# Reading the interface of a SufU minibinder

The starting design is a 93-residue minibinder that lays its second and third helices against a mostly helical patch of the zinc-dependent sulfurtransferase SufU.

Target sequence: MAQDTSPAFPMDELDELYREVILDHYRNPRNRSPVPHADIASEGQNPFCGDEVAVQIRLEGERIVQVGVQGRGCSISQASASMMGELLKGKTVGEALGLSRRVREMLQGKALSPQELEELGDLEALRGVSKFPVRIKCALLGWMTLEEGIAQWRKGASTRR

Starting binder sequence: MRRRVRKMIDRITRVIEEIIEKVKDDPLLEKFLKQALKYREIFKKKIKKFERIVAAGGDDEEAQLKELLRALYMLNFKLKRLLADAEAEIAAQ

This is the structural model for those sequences.
Amino acid sequence: MAQDTSPAFPMDELDELYREVILDHYRNPRNRSPVPHADIASEGQNPFCGDEVAVQIRLEGERIVQVGVQGRGCSISQASASMMGELLKGKTVGEALGLSRRVREMLQGKALSPQELEELGDLEALRGVSKFPVRIKCALLGWMTLEEGIAQWRKGASTRR
Amino acid sequence: MRRRVRKMIDRITRVIEEIIEKVKDDPLLEKFLKQALKYREIFKKKIKKFERIVAAGGDDEEAQLKELLRALYMLNFKLKRLLADAEAEIAAQ
């Protein structure tokens, strides 16, 4: 299973603006600095292509106040993770899970309203990825990593009661 | 749909002009100018696409304009962010 050398994603089939947004996040990833003493820390790997993502989140209550996202792999997984990190700041954990569900729906080809797409910010640039099933997994890696981290955090909070 | 696209084109035109005017004469802001010019070239292509869709008047015009409008909304969003970032950099100087 080849890392980064998977069959070429036809980037030229995307709208030129969406390509530019994806490439900008790939070349200039946001929120790369690790968050020390994070409340949520999670790592994920796509076993088919070897893409990797690490996510750290510091919370005040249930509100996300600091985000760290690091990764390596294809441009789609790295851009999606960078877009995620930017979108998560200021959200609650519940809102983050809602956004994760919406991203999955978009990538599965569901028609989202203009308002729903606006809430996704830069992630709308990934809408065309739904046509390429192999790349859907790449786009979701960061989000699945986040969901696992939140699930573990909730287990810890529950046992501390 | 044609009216909604025209209105968004007018908004984007003004935002691009504002960014360029604010950053064009300062070498410390060159990165913002370069990005604004890149978006302007993408924008010019979107305007030409709008004109072709309208001139053709085909049965799928509304679907094509809807997709064009989505791209224009994203472009406007990116430009408004670029403007805010440029303003923050100017204020930091």

Binder Tyr39, Ile42, Met74 and Leu75 gather around target Leu17. Nearby, binder lysines and an arginine form salt bridges with acidic target side chains. All structures and binding effects described here are computed, not measured.

Every swap is in the binder, and each mutant is built from and compared with the current lead, the best design so far.

## Lys78His

Is Lys78His predicted to strengthen or weaken binding? It is predicted to strengthen it, and this mutant becomes the current lead. On helix 3, lysine forms a salt bridge with target Asp122 but sits near the positive target Arg30. Histidine still rests against target Val21 and hydrogen-bonds to Asp122. Being mostly neutral, it probably eases the repulsion.

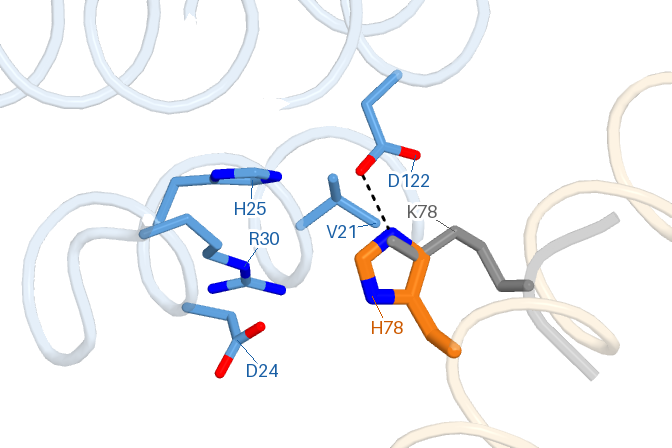
Lys78His near target Val21, Arg30 and Asp122, with the old side chain gray, the new one orange and target residues blue. Dashes in these pictures mark polar contacts in a single prediction; the description keeps to bonds found in a majority of the models.

## Ile42Glu and Lys46Tyr

Does predicted binding go up, go down or stay flat with Ile42Glu and Lys46Tyr? Far down, with no reliable bound arrangement. In the lead's helix 2, Ile42 touches target Glu16, Leu17 and Glu20, while Lys46 pairs with target Asp15. Placing an acid among acids and removing a salt bridge could both hurt.

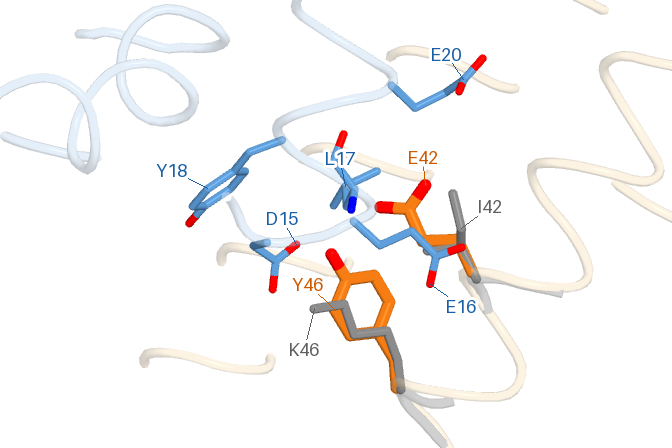
Ile42Glu and Lys46Tyr overlaid on the lead's pose, near target Asp15, Leu17 and Glu20.

## Arg81Gln

How does Arg81Gln alter the modelled interaction? It diminishes it. This helix 3 arginine lies against target Arg30, despite their like charges, and pairs with target Glu86. Glutamine only grazes Arg30, so the lost contacts seem to outweigh any relief from repulsion.

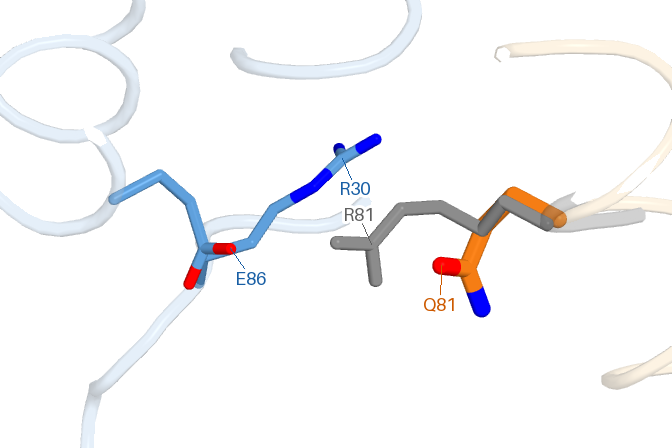
Arg81Gln beside target Arg30 and Glu86.

## Arg81Trp

How is Arg81Trp expected to fare against the current lead? Far worse, and its placement on the target is uncertain. Tryptophan cannot replace the salt bridge to target Glu86, and its rigid bulk may suit this charged spot poorly.

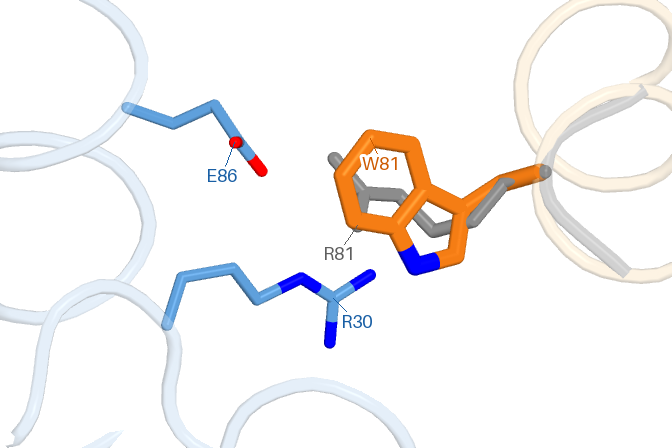
Arg81Trp overlaid on the lead's pose, beside target Arg30 and Glu86.

## Lys38Glu and His78Arg

Is predicted binding weaker or stronger with Lys38Glu and His78Arg? Much weaker, and the binder sits differently. Position 38 on helix 2 leaves its salt bridge with target Glu20 for a contact with target Pro114, while Arg78 pairs with target Glu118 and Glu124. Charge reversal beside Glu20 may encourage the move, though either swap could contribute.

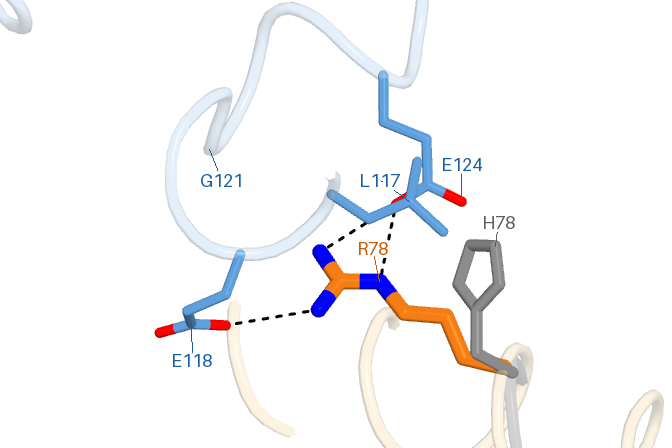
His78Arg near target Leu117, Glu118 and Glu124, with the old binder overlaid on the new pose.

## Gln35Met and Tyr39Lys

Are Gln35Met and Tyr39Lys predicted to strengthen or weaken binding? They are predicted to weaken it greatly, leaving no dependable pose. Both helix 2 positions meet target Glu20 in the lead, Gln35 through a hydrogen bond and Tyr39 through packing. A new positive charge apparently cannot make up for replacing them.

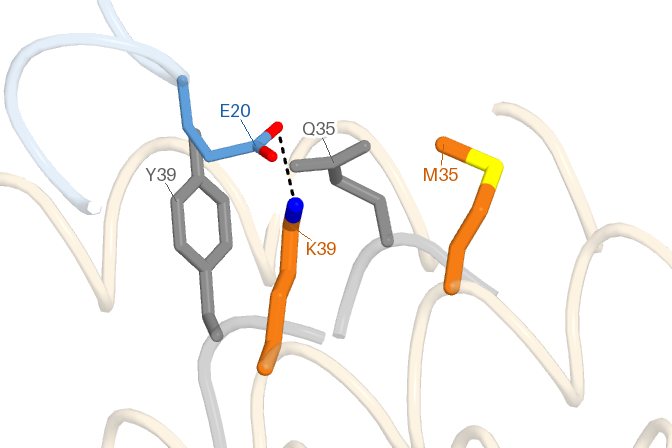
Gln35Met and Tyr39Lys with target Glu20.

## Arg70Leu and Leu75Val

Up, down or flat: where do Arg70Leu and Leu75Val send computed binding? Sharply down. On helix 3, position 70 gives up its salt bridge with target Glu124 and touches target Pro114 and Glu118 instead. Val75 still reaches target Leu17. The lost charge pair is a plausible cause, but the shorter valine may also matter.

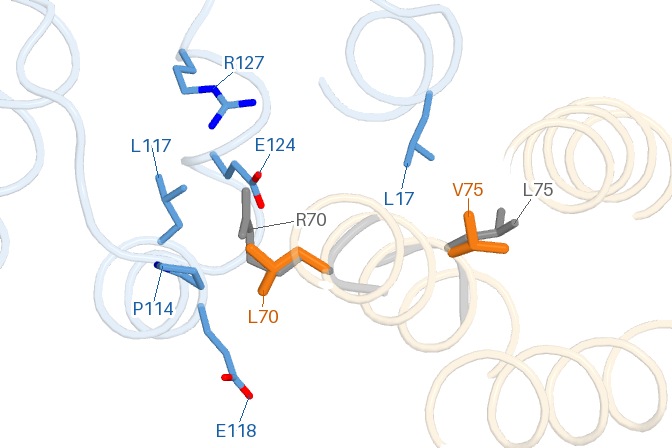
Arg70Leu and Leu75Val with target Leu17, Pro114, Glu118 and Glu124.

## Leu28Lys and His78Arg

What do Leu28Lys and His78Arg do to the predicted interaction? They diminish it. Binder position 28 lies in a loop and makes no lasting target contact with either side chain. Arg78 forms salt bridges with target Asp24 and Asp122, but returns a positive charge to the neighborhood of target Arg30, which may cost more than the bridges bring.

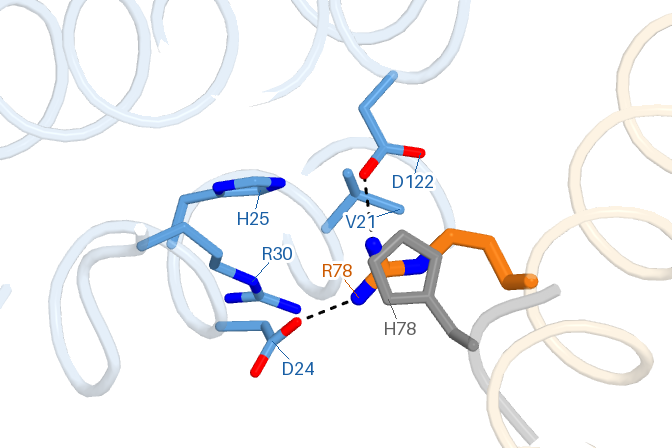
His78Arg among target Asp24, Arg30 and Asp122.

## Leu29Met and Lys80Met

How does the mutant with Leu29Met and Lys80Met compare with the current lead? It is predicted to fare about equally, and neither swap is kept. Loop position 29 and helix 3 position 80 have no consistent contact with the target, before or after.

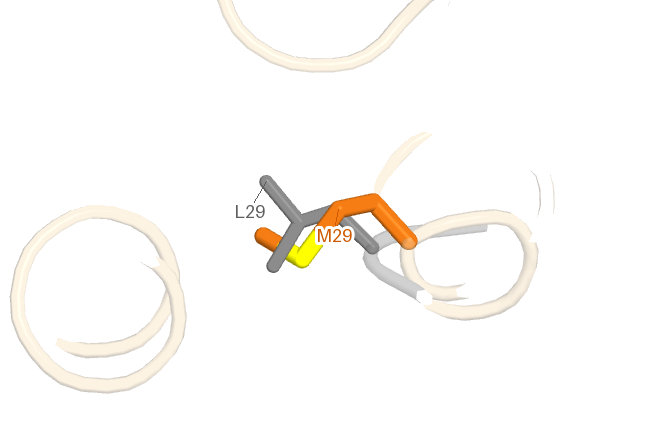
Leu29Met, with no target residue near enough to draw.

## Ile42Asn and His78Phe

Weaker or stronger: what is expected of binding with Ile42Asn and His78Phe? Far weaker, with no trustworthy docking. Asparagine puts a polar group where isoleucine covers target Leu17, and phenylalanine cannot make histidine's hydrogen bond to target Asp122. Either loss might be responsible.

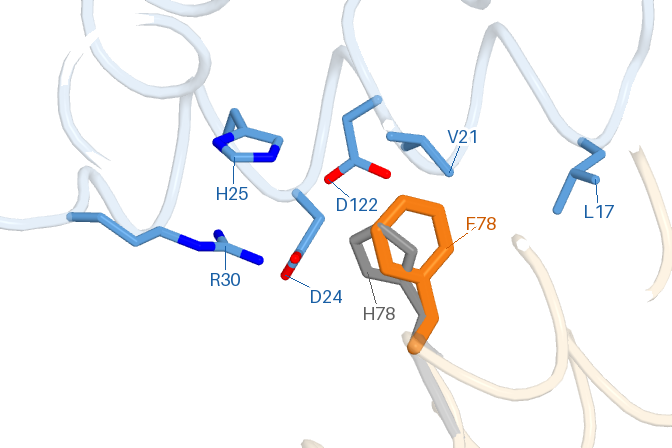
His78Phe overlaid on the lead's pose, near target Val21 and Asp122.

## Tyr73Lys and Phe77Arg

Should Tyr73Lys and Phe77Arg strengthen or weaken binding? They are predicted to strengthen it, and both join His78 in the current lead. The two aromatic rings on helix 3 only brush the target. In their place, Lys73 forms a salt bridge with target Glu118, and Arg77 forms one with target Asp122. Long, positive side chains seem to suit this acidic edge, although their separate contributions are unknown.

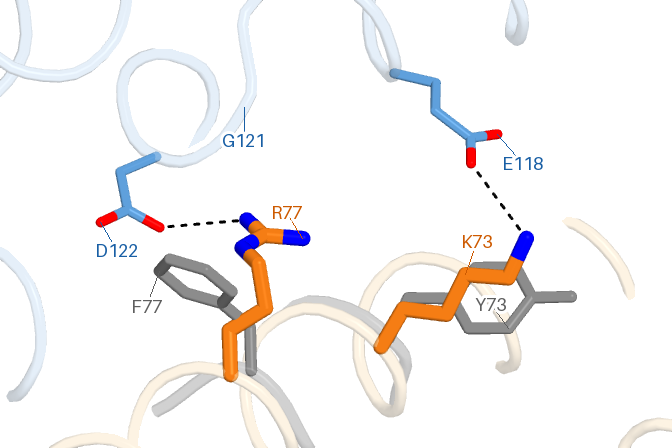
Tyr73Lys and Phe77Arg with target Glu118, Gly121 and Asp122.

## His78Arg

With His78Arg alone, is modelled binding up, down or flat? Far down. Histidine in the current lead hydrogen-bonds to target Asp24 and Asp122. Arginine makes salt bridges to both but approaches target Arg30, and binder Lys73 and Arg77 lose their bridges, even as binder Arg81 gains one to Asp122. Taken with the original lysine, this suggests that position 78 is too crowded with positive neighbors for another charge.

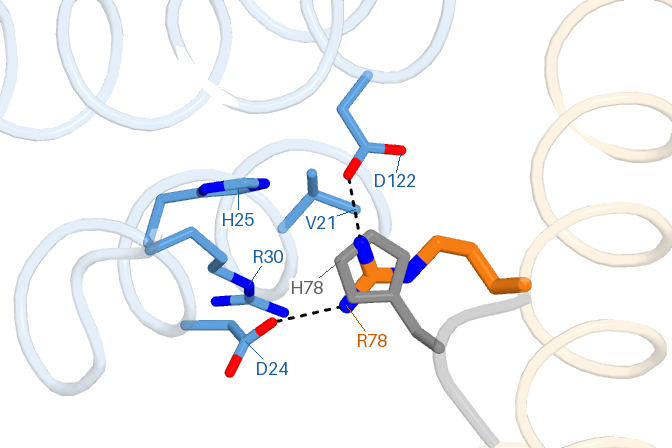
His78Arg with target Val21, Asp24, Arg30 and Asp122.

## Arg70Tyr

How does Arg70Tyr change the computed interaction? It greatly diminishes it. Arginine lies along target Leu117 and Glu118 and pairs with target Glu124, whereas tyrosine touches target Pro114 and Glu118. Like leucine earlier, it lacks the salt bridge, which points to that pairing as important.

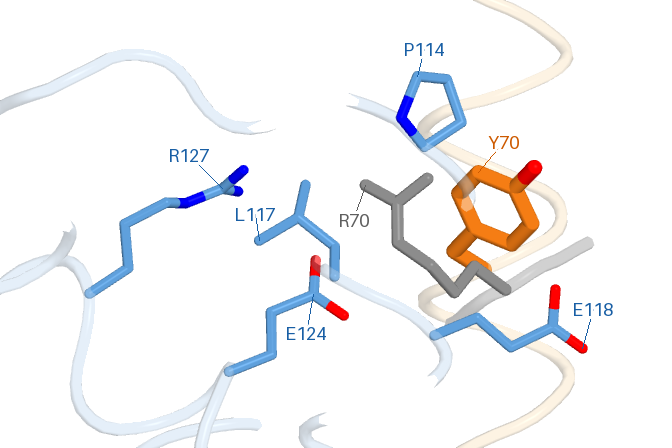
Arg70Tyr near target Pro114, Leu117, Glu118 and Glu124.

## Lys38Val and Glu67Val

How are Lys38Val and Glu67Val predicted to fare against the current lead? They fare worse. Val38 still touches target Glu20 but cannot pair with its charge. On helix 3, Val67 loses glutamate's salt bridge to target Arg127 and finds no steady partner. The cost may come from either bridge or both.

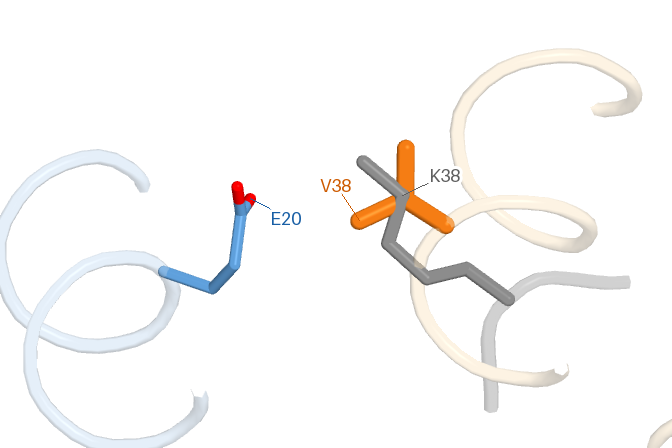
Lys38Val beside target Glu20.

## Lys38His and Leu75Phe

Is modelled binding weaker or stronger with Lys38His and Leu75Phe? Much weaker. His38 trades the salt bridge with target Glu20 for a hydrogen bond, and binder Gln35 loses its own bond to that residue. Phe75 stays on target Leu17, but binder Ile42 loses touch with it. Reduced charge pairing and disturbed packing may both contribute.

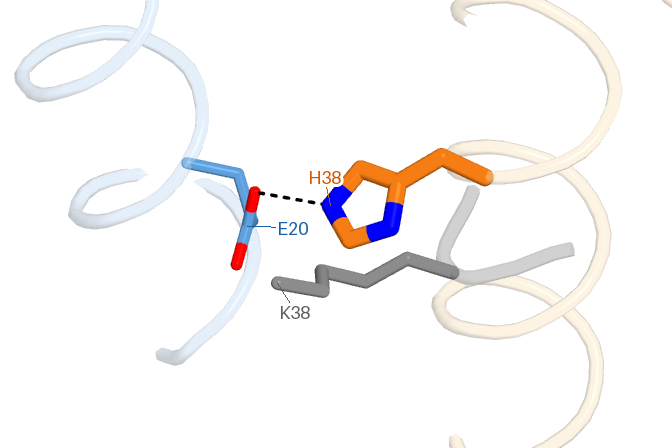
Lys38His beside target Glu20.

## His78Asp and Arg81Asn

Are His78Asp and Arg81Asn expected to strengthen or weaken binding? They are expected to weaken it severely, and no convincing pose emerges. In the lead's arrangement, Asp78 would face target Asp24 and Asp122, probably repelling them, while Asn81 could not keep the salt bridge to target Glu86.

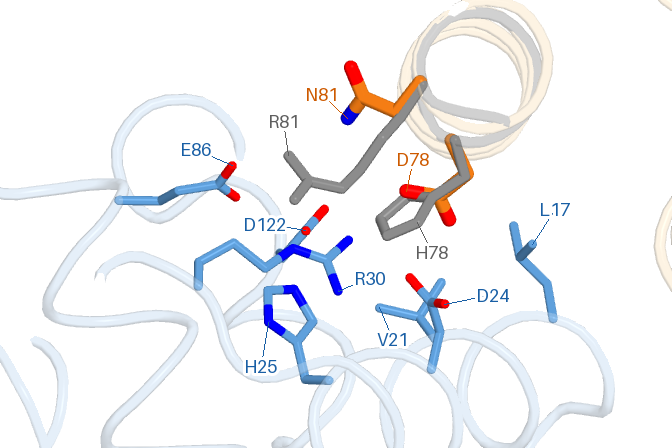
His78Asp and Arg81Asn overlaid on the lead's pose, near target Asp24, Arg30, Glu86 and Asp122.

## Lys46Ile and Lys66Glu

Do Lys46Ile and Lys66Glu move predicted binding up or down, or leave it flat? Up, and both enter the current lead. Position 46 exchanges its salt bridge with target Asp15 and its contact with target Leu17 for packing against target Leu14. On helix 3, Glu66 meets target Pro114, where lysine has no regular contact. Binder Lys49 also gains a bridge to target Asp12. A closer fit at this end may explain the gain, but neither swap can be credited alone.

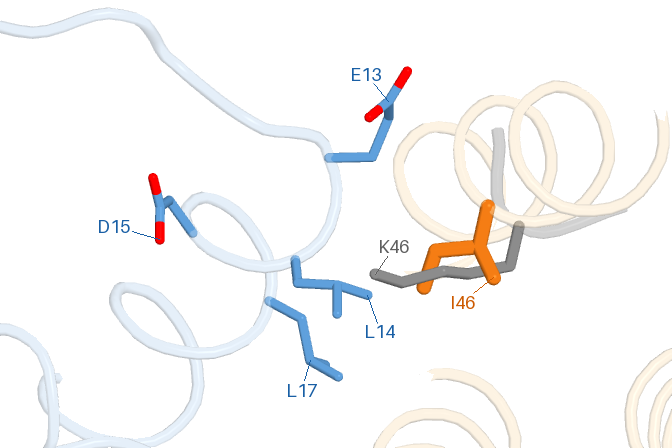
Lys46Ile near target Leu14, Asp15 and Leu17.

## Leu75Phe

How does Leu75Phe alone affect the predicted interaction? It diminishes it. Both side chains touch target Leu17, but with phenylalanine, binder Met74 loses that residue and binder Glu66 loses target Pro114. Although binder Ile46 and Lys49 gain contacts, the larger ring seems to unsettle the fit.

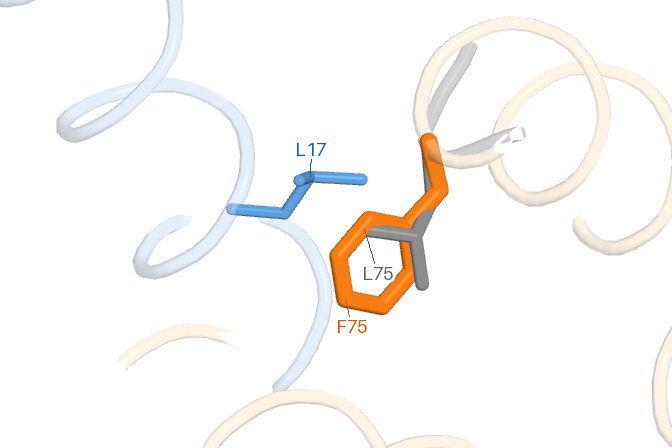
Leu75Phe against target Leu17.

## What SufU wants from a binder

The best design overall carries Lys46Ile, Lys66Glu, Tyr73Lys, Phe77Arg and Lys78His, and is predicted to bind far better than the start.

Final binder sequence: MRRRVRKMIDRITRVIEEIIEKVKDDPLLEKFLKQALKYREIFKKIIKKFERIVAAGGDDEEAQLEELLRALKMLNRHLKRLLADAEAEIAAQ

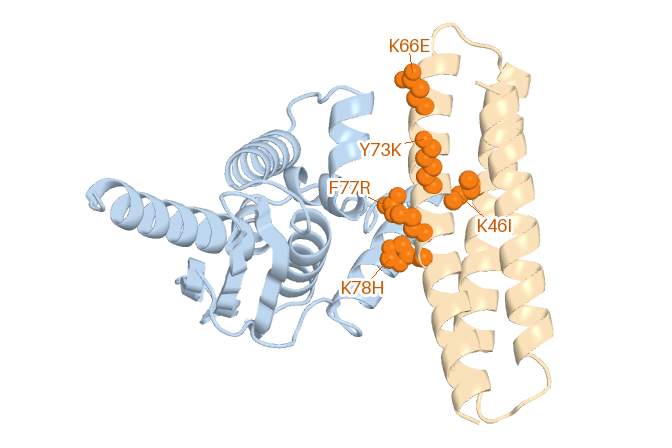
The whole final complex, with the target pale blue, the binder pale orange and side chains that differ from the start as orange spheres.

The predictions favor a nonpolar center, with binder Ile42, Met74 and Leu75 around target Leu17, and binder Ile46 on target Leu14. At position 75, leucine is preferred to the bulkier phenylalanine.

Around that center, they favor charges matched to the target's. Binder Lys38, Arg70, Lys73 and Arg77 pair with target Glu20, Glu124, Glu118 and Asp122 respectively, and binder Glu67 with target Arg127. Of these, only Arg70 is tested alone. Binder Gln35 and Tyr39 add contacts to target Glu20. Arginine is also preferred at binder position 81, although in the final model it rests against target Arg30 without its earlier salt bridge.

Binder position 78 sits between target acids and target Arg30, and does best with histidine, which offers hydrogen bonds with little charge. The predictions argue against a full charge there, against acids facing target Glu16 or Glu20, and against aromatic replacements for binder Arg70 or Arg81.